# Fitting an antibody to a helical face of an isomerase

The surface in front of us belongs to 5-carboxymethyl-2-hydroxymuconate isomerase from Alphaproteobacteria. Our binder, an antibody Fv, covers two helical stretches and the loops beside them, where nonpolar patches lie among lysines and acidic side chains.

Target sequence: MPHITIEFSKNLDKSLDMQKILQICLTTTKTNGLLDMSIVEARASQVDYGLTIEGEATFLHVKIALFPGRDAVKLATLSKAIHEELAAYANQEMNQTASISTQIVEMDPKFCFHS

Starting antibody: VH: EVQLQQSGAELVRPGALVKLSCKASGFSSTYNIMHWVKQRPEQGLELIGWIFLDDGEAIYDPKFQDKASITADTSSNTAYLQLSSLTSEDTAVYYCARPGHQFRVYWGQGTTLTVSS VL: DIKMTQSPSSMSASLGESVTITCKASRDINGWLSWYQQKPWKSPKTLIYYASQLLDGVPSRFSGSGSGQDYSLTISSLESDDTATYYCLQELSLLDTFGSGTKLELK

Structure prediction before any mutation:
Amino acid sequence: MPHITIEFSKNLDKSLDMQKILQICLTTTKTNGLLDMSIVEARASQVDYGLTIEGEATFLHVKIALFPGRDAVKLATLSKAIHEELAAYANQEMNQTASISTQIVEMDPKFCFHS
Amino acid sequence: EVQLQQSGAELVRPGALVKLSCKASGFSSTYNIMHWVKQRPEQGLELIGWIFLDDGEAIYDPKFQDKASITADTSSNTAYLQLSSLTSEDTAVYYCARPGHQFRVYWGQGTTLTVSS
Amino acid sequence: DIKMTQSPSSMSASLGESVTITCKASRDINGWLSWYQQKPWKSPKTLIYYASQLLDGVPSRFSGSGSGQDYSLTISSLESDDTATYYCLQELSLLDTFGSGTKLELK
């Protein structure tokens, strides 16, 4: 039961369409071919405060949480594909640079439950 | 320039085996899968299956599981479709297809296979 | 196993008219549907993904809509270049399934 979760800085809210971001994540995941889409969920939440050494943070971070056992190269390909499609969308929609990052997180099935 | 170049037309007899190829060039590593699609004359499109080019794991439509074998050579960016025990039902155009950036799907030019006695 | 019922199987229409092609899935596919165009003797070409999203370079007279099990491709202001066979493809399951195709001919 994969979860795609996005944290994004408040200053992106008027620059990027978060529903489109979620759609890109889901469409990229389908196109990648690794996961059964009927069990994938995606959501985004705004982060009100962020700071870098250069000032206020402008970022969008994607975590893909799933159970262990899949091939590491295929997981890296999925994470990279989501990053590339989101970066392309952001470059088309924004005049300024946002920090876009993606990450695979493996969940311990002994401690995860679903209904 | 993104291209899928497929091998040339084949004329074969029933019961034979044929191996078709599809060479990818100009693709980024955004997506590393290749699909094979069958189209019989004046009929629709059917997915045969697809392969992860990274490790050669192939997924098949059950209808084709005993007919088709999909393989890949990652060093040459080439996917293969092998069809066995050929019959007139296998006479078709065979396409390879691969996703690229921004969800555009690239298709090879097609390979015509004719199974004739 | 998801079956796609595409209709009509063929149609004729005049330049400038609008036509609508439909696909019905055997179960809810939640917008996971693409539309393809195949001109005679050519490879298929993607028009629309995720039910309604046009690819770059596809004319805006093509539009996709639908939800659940029921989806449509509408072509407004038909041009002679639109003579082709159109296919839907469900993309919810691991093994995608094409519709049977709709052959569009201009009078």

Every structure and effect here comes from computational prediction and assessment of the interface, not from experiment. Binder residues carry H: or L: for the heavy or light chain, while target residues have no prefix. Numbering runs sequentially along each chain, without an antibody numbering scheme. Each step is compared with the current lead, the best design up to that point.

## Along the helices

We begin with H:Y31F and L:Y49F, a pair computed to be unfavorable. In CDR-H1, H:Y31 lies against T28, T31, N32, A81 and E85, and hydrogen-bonds to E85. Phenylalanine lacks the hydroxyl and keeps only its packing against E85, while framework position L:49 touches T27 with either ring. The hydroxyl of H:Y31 may anchor its ring between the helices, though the pair cannot establish that.

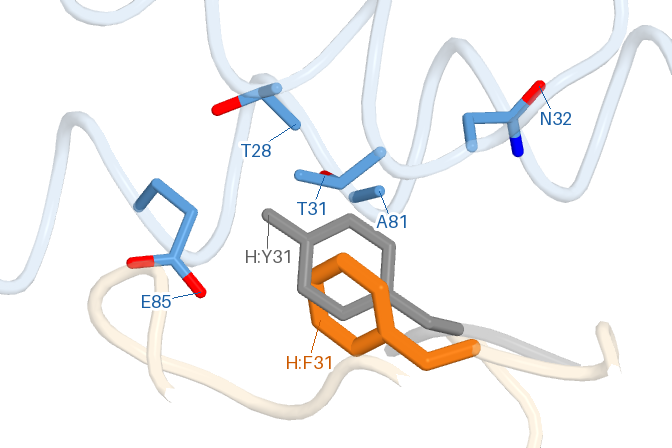
H:Y31F beside T28, T31, N32, A81 and E85, with the old side chain gray, the new one orange and target residues blue. Here and below, any dashes link polar atoms that lie close in one sampled model; the description keeps to bonds found in a majority of the models.

Next is H:Q102G in CDR-H3, which is computed to be favorable. This residue hydrogen-bonds to E85 through its backbone, so the bond survives removal of the side chain. The contacts do not explain the gain, although glycine may let the loop settle more easily. This design becomes the current lead.

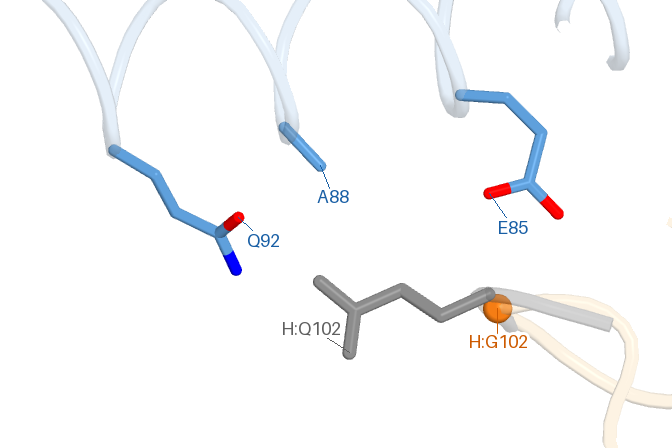
H:Q102G with target residues E85, A88 and Q92.

For L:Y50G in CDR-L2, the computed effect is unfavorable. The tyrosine rests against Q23, which glycine scarcely reaches. A new hydrogen bond from L:Y49 to K20 apparently cannot make up for the lost cover on this helix.

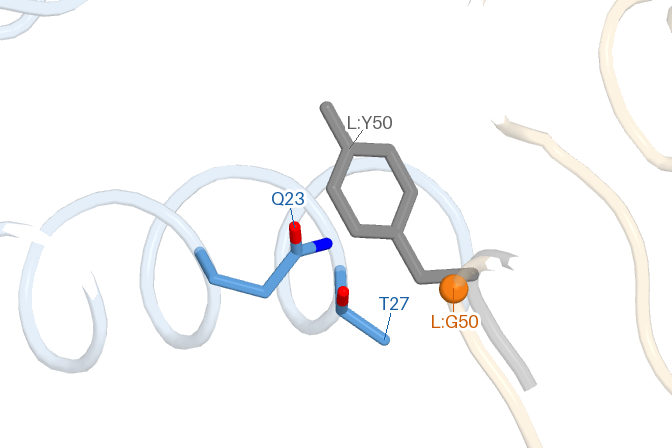
L:Y50G with target residues Q23 and T27.

H:T30S, in CDR-H1, is computed to be unfavorable. Both threonine and serine touch A81 and hydrogen-bond to E84, so the contacts leave the cost of losing a methyl group unexplained.

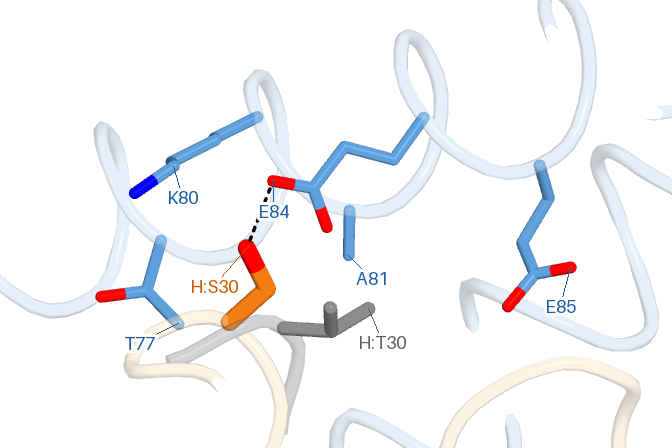
H:T30S with target residues T77, K80, A81, E84 and E85.

With L:Y49W, the computed result is unfavorable. The larger ring still meets only T27, and across the interface H:F52 loses touch with L34. The extra bulk seems to buy nothing in this setting.

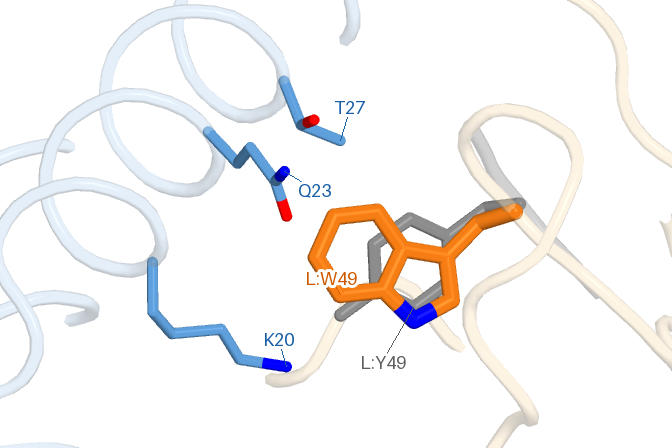
L:Y49W with target residues K20, Q23 and T27.

## Where the helices meet the loops

Combining H:F52M with L:Y50I is computed to be strongly unfavorable. In CDR-H2, H:F52 spans G33, L34 and K74, whereas methionine reaches only K74. Isoleucine at L:50 still meets Q23, but H:Y31 slips off T28 and N32. A flat ring may cover the G33 loop better than a flexible chain does, though either substitution could contribute to the loss.

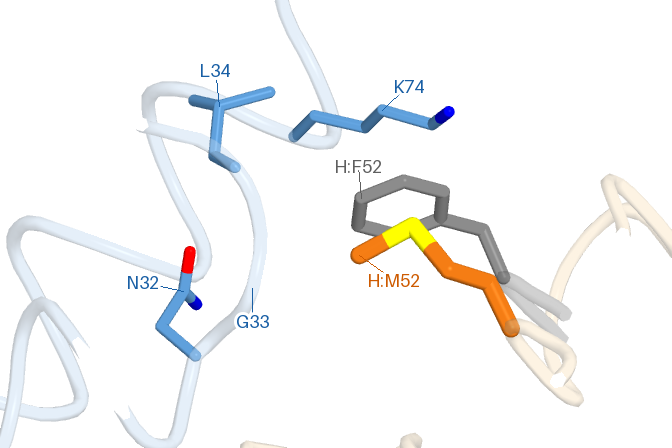
H:F52M with target residues N32, G33, L34 and K74.

H:T30R together with H:H101K is also computed to be strongly unfavorable. Beforehand, H:T30 engages A81 and E84, and H:H101 in CDR-H3 only grazes E84 and E85. Positive charges might seem suited to those glutamates, but the model cannot place this variant reliably, so we have no new contacts to interpret.

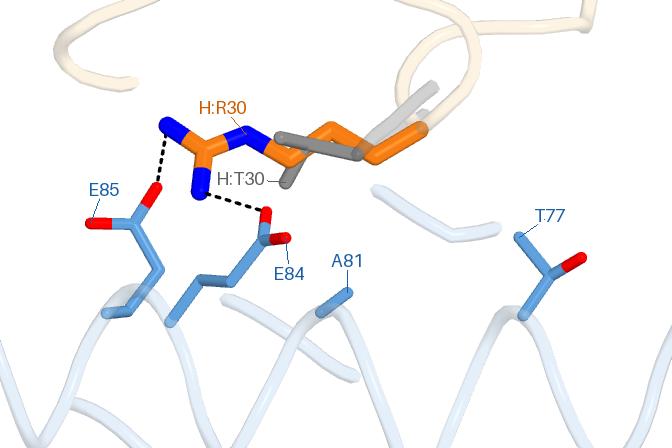
H:T30R with target residues T77, A81, E84 and E85.

Now take L:W32F with L:Y49W, a combination computed to be favorable. The smaller ring at L:32, in CDR-L1, keeps L26 and M37 but releases T27 and K30. Tryptophan at L:49 now reaches Q23 and I24 as well as T27. Nearby, L:Y50 gains L26, and L:L92 forms a backbone hydrogen bond with M37.

Since L:Y49W alone was unfavorable, shrinking L:32 may let the light chain sit differently and make use of the larger ring. L:W32F is never tried alone, however. Both substitutions enter the current lead.

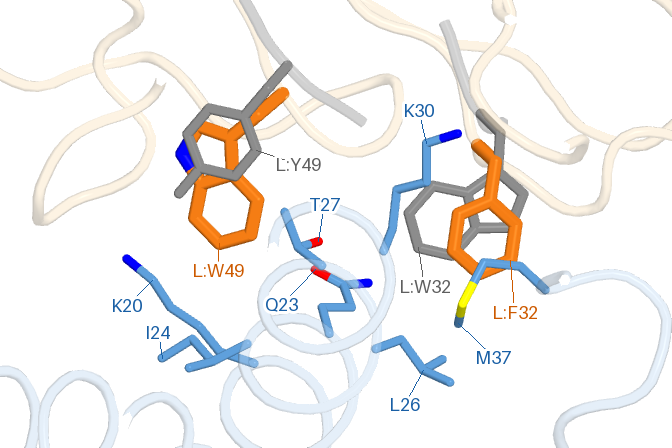
L:W32F and L:Y49W with target residues K20, Q23, I24, L26, T27, K30 and M37.

The computed effect of L:Q53L, in CDR-L2, is strongly unfavorable. Glutamine leans against K20 and hydrogen-bonds to Q23, while leucine merely touches Q23. This polar end of the helix appears to need a hydrogen-bonding partner.

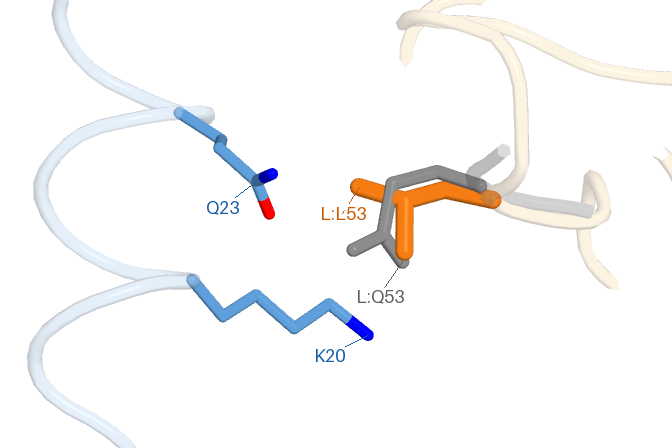
L:Q53L with target residues K20 and Q23.

H:F103L and L:F32P together are computed to be strongly unfavorable. In CDR-H3, H:F103 contacts I24, T27, T28 and E85, and leucine gives up T28. Proline at L:32 abandons L26 and M37, and H:Y31 also loses T28, T31 and N32. Removing both rings plausibly leaves the helical face poorly covered, but we cannot divide the cost between them.

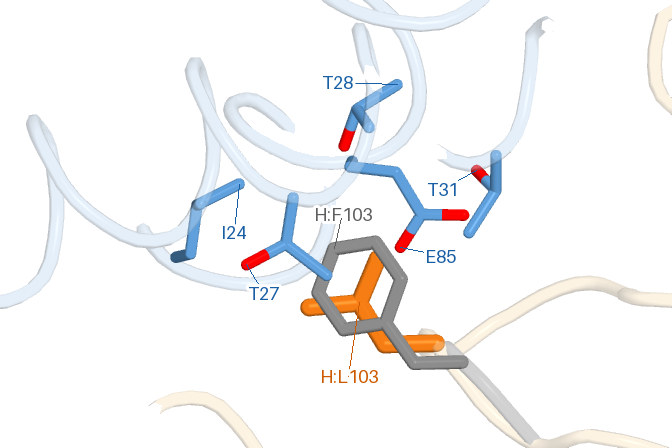
H:F103L with target residues I24, T27, T28, T31 and E85.

## Around K30 and the loop from G33 to S38

Pairing H:F52Y with L:D96P is computed to be unfavorable. Tyrosine keeps the contacts with G33 and K74 and adds a hydrogen bond to the G33 backbone. Proline in CDR-L3 removes the salt bridge from L:D96 to K30, while L:E91 trades its backbone hydrogen bond to that lysine for a salt bridge. Disruption around K30 may outweigh the new bond, but tyrosine's own effect remains unknown.

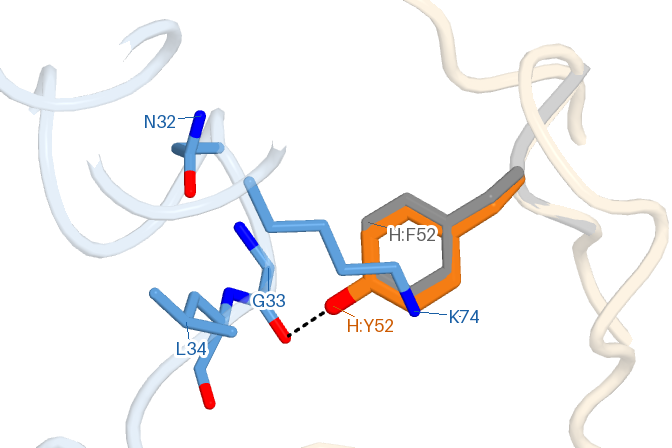
H:F52Y with target residues N32, G33, L34 and K74.

L:N30K, in CDR-L1, is computed to be roughly neutral. Asparagine has no stable contact with the target, and lysine reaches the S38 backbone with a hydrogen bond. Tethering so flexible a side chain may cost about what the bond returns. The current lead stays.

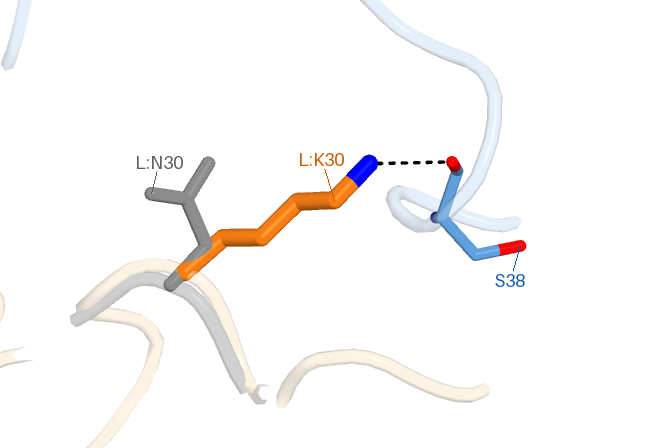
L:N30K with target residue S38.

We return to H:T30S, now with L:L95I, and the pair is computed to be favorable. Serine keeps A81 and the E84 hydrogen bond, adding contact with K80 and a backbone hydrogen bond to E84. H:Y31 regains A81, H:F52 regains L34, and H:W50 bonds to the G33 backbone, although H:H101 loses a bond to E85.

Neither leucine nor isoleucine at L:95, in CDR-L3, touches the target consistently. Because serine alone was unfavorable in an earlier lead, the gain may depend on an indirect effect of L:I95 or on the intervening light-chain substitutions. The pair joins the current lead.

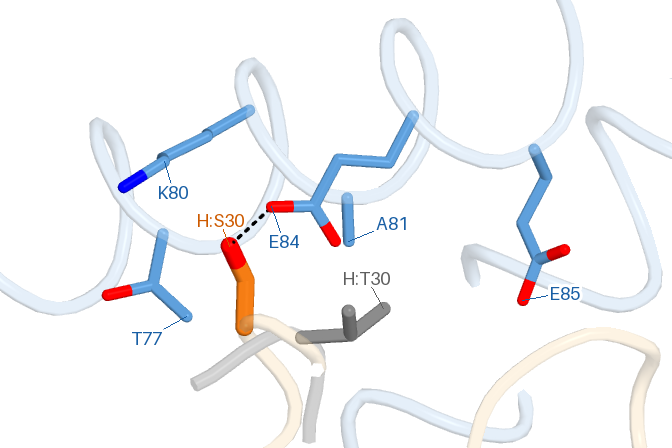
H:T30S with target residues T77, K80, A81, E84 and E85.

For H:F52D, the computed outcome is strongly unfavorable. Aspartate forms a salt bridge with K74 but surrenders the ring's packing against G33, L34 and K74. H:D55 and H:E57 already pair with that lysine, so another acid probably adds little while leaving the loop uncovered.

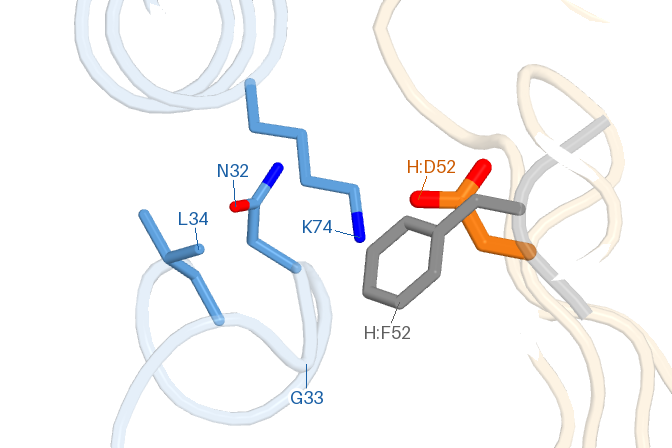
H:F52D with target residues N32, G33, L34 and K74.

L:L94F in CDR-L3 is computed to make essentially no difference. Leucine touches D36, and phenylalanine extends that contact to L35, but L:Y50 loses L26. The changes may offset each other, and the current lead is unchanged.

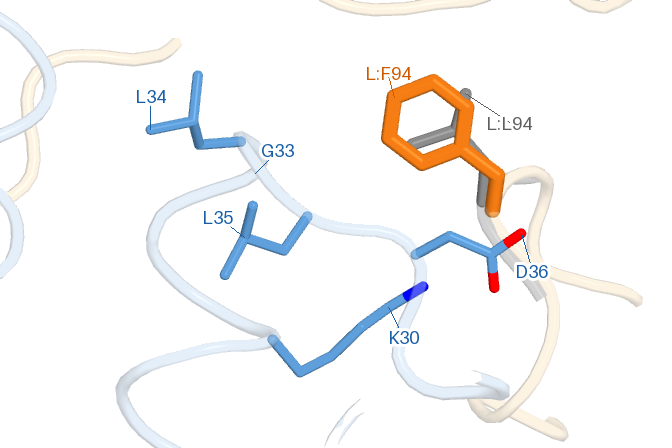
L:L94F with target residues K30, G33, L34, L35 and D36.

## The whole interface

The best design carries H:T30S, H:Q102G, L:W32F, L:Y49W and L:L95I. Its interface is confidently modelled and is computed to be far more favorable than the starting one.

Final antibody: VH: EVQLQQSGAELVRPGALVKLSCKASGFSSSYNIMHWVKQRPEQGLELIGWIFLDDGEAIYDPKFQDKASITADTSSNTAYLQLSSLTSEDTAVYYCARPGHGFRVYWGQGTTLTVSS VL: DIKMTQSPSSMSASLGESVTITCKASRDINGFLSWYQQKPWKSPKTLIWYASQLLDGVPSRFSGSGSGQDYSLTISSLESDDTATYYCLQELSLIDTFGSGTKLELK

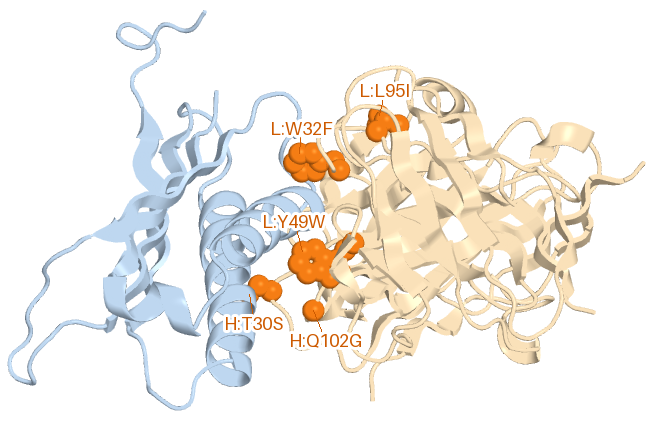
The final complex, with the target pale blue, the binder pale orange and side chains that differ from the start shown as orange spheres.

So what does this target want? The predictions favor aromatic cover: H:Y31 and H:F103 between the helices, H:F52 over G33 and L34, and L:Y50 against Q23 and L26. Ring sizes appear to matter jointly, with L:W49 favored in the company of L:F32.

Around those rings, the favored design keeps polar partners: L:Q53 for Q23, a small hydroxyl-bearing residue at H:30 for E84, L:D96 for K30, and H:D55 and H:E57 for K74. At H:102, where the backbone makes the bond, glycine is preferred to glutamine.

The predictions discourage stripping away the rings, making L:53 nonpolar, or placing long positive side chains at H:30 and H:101 together. They also give no reason to trade the ring at H:52 for a salt bridge, or to expect much from extra contacts at L:30 and L:94.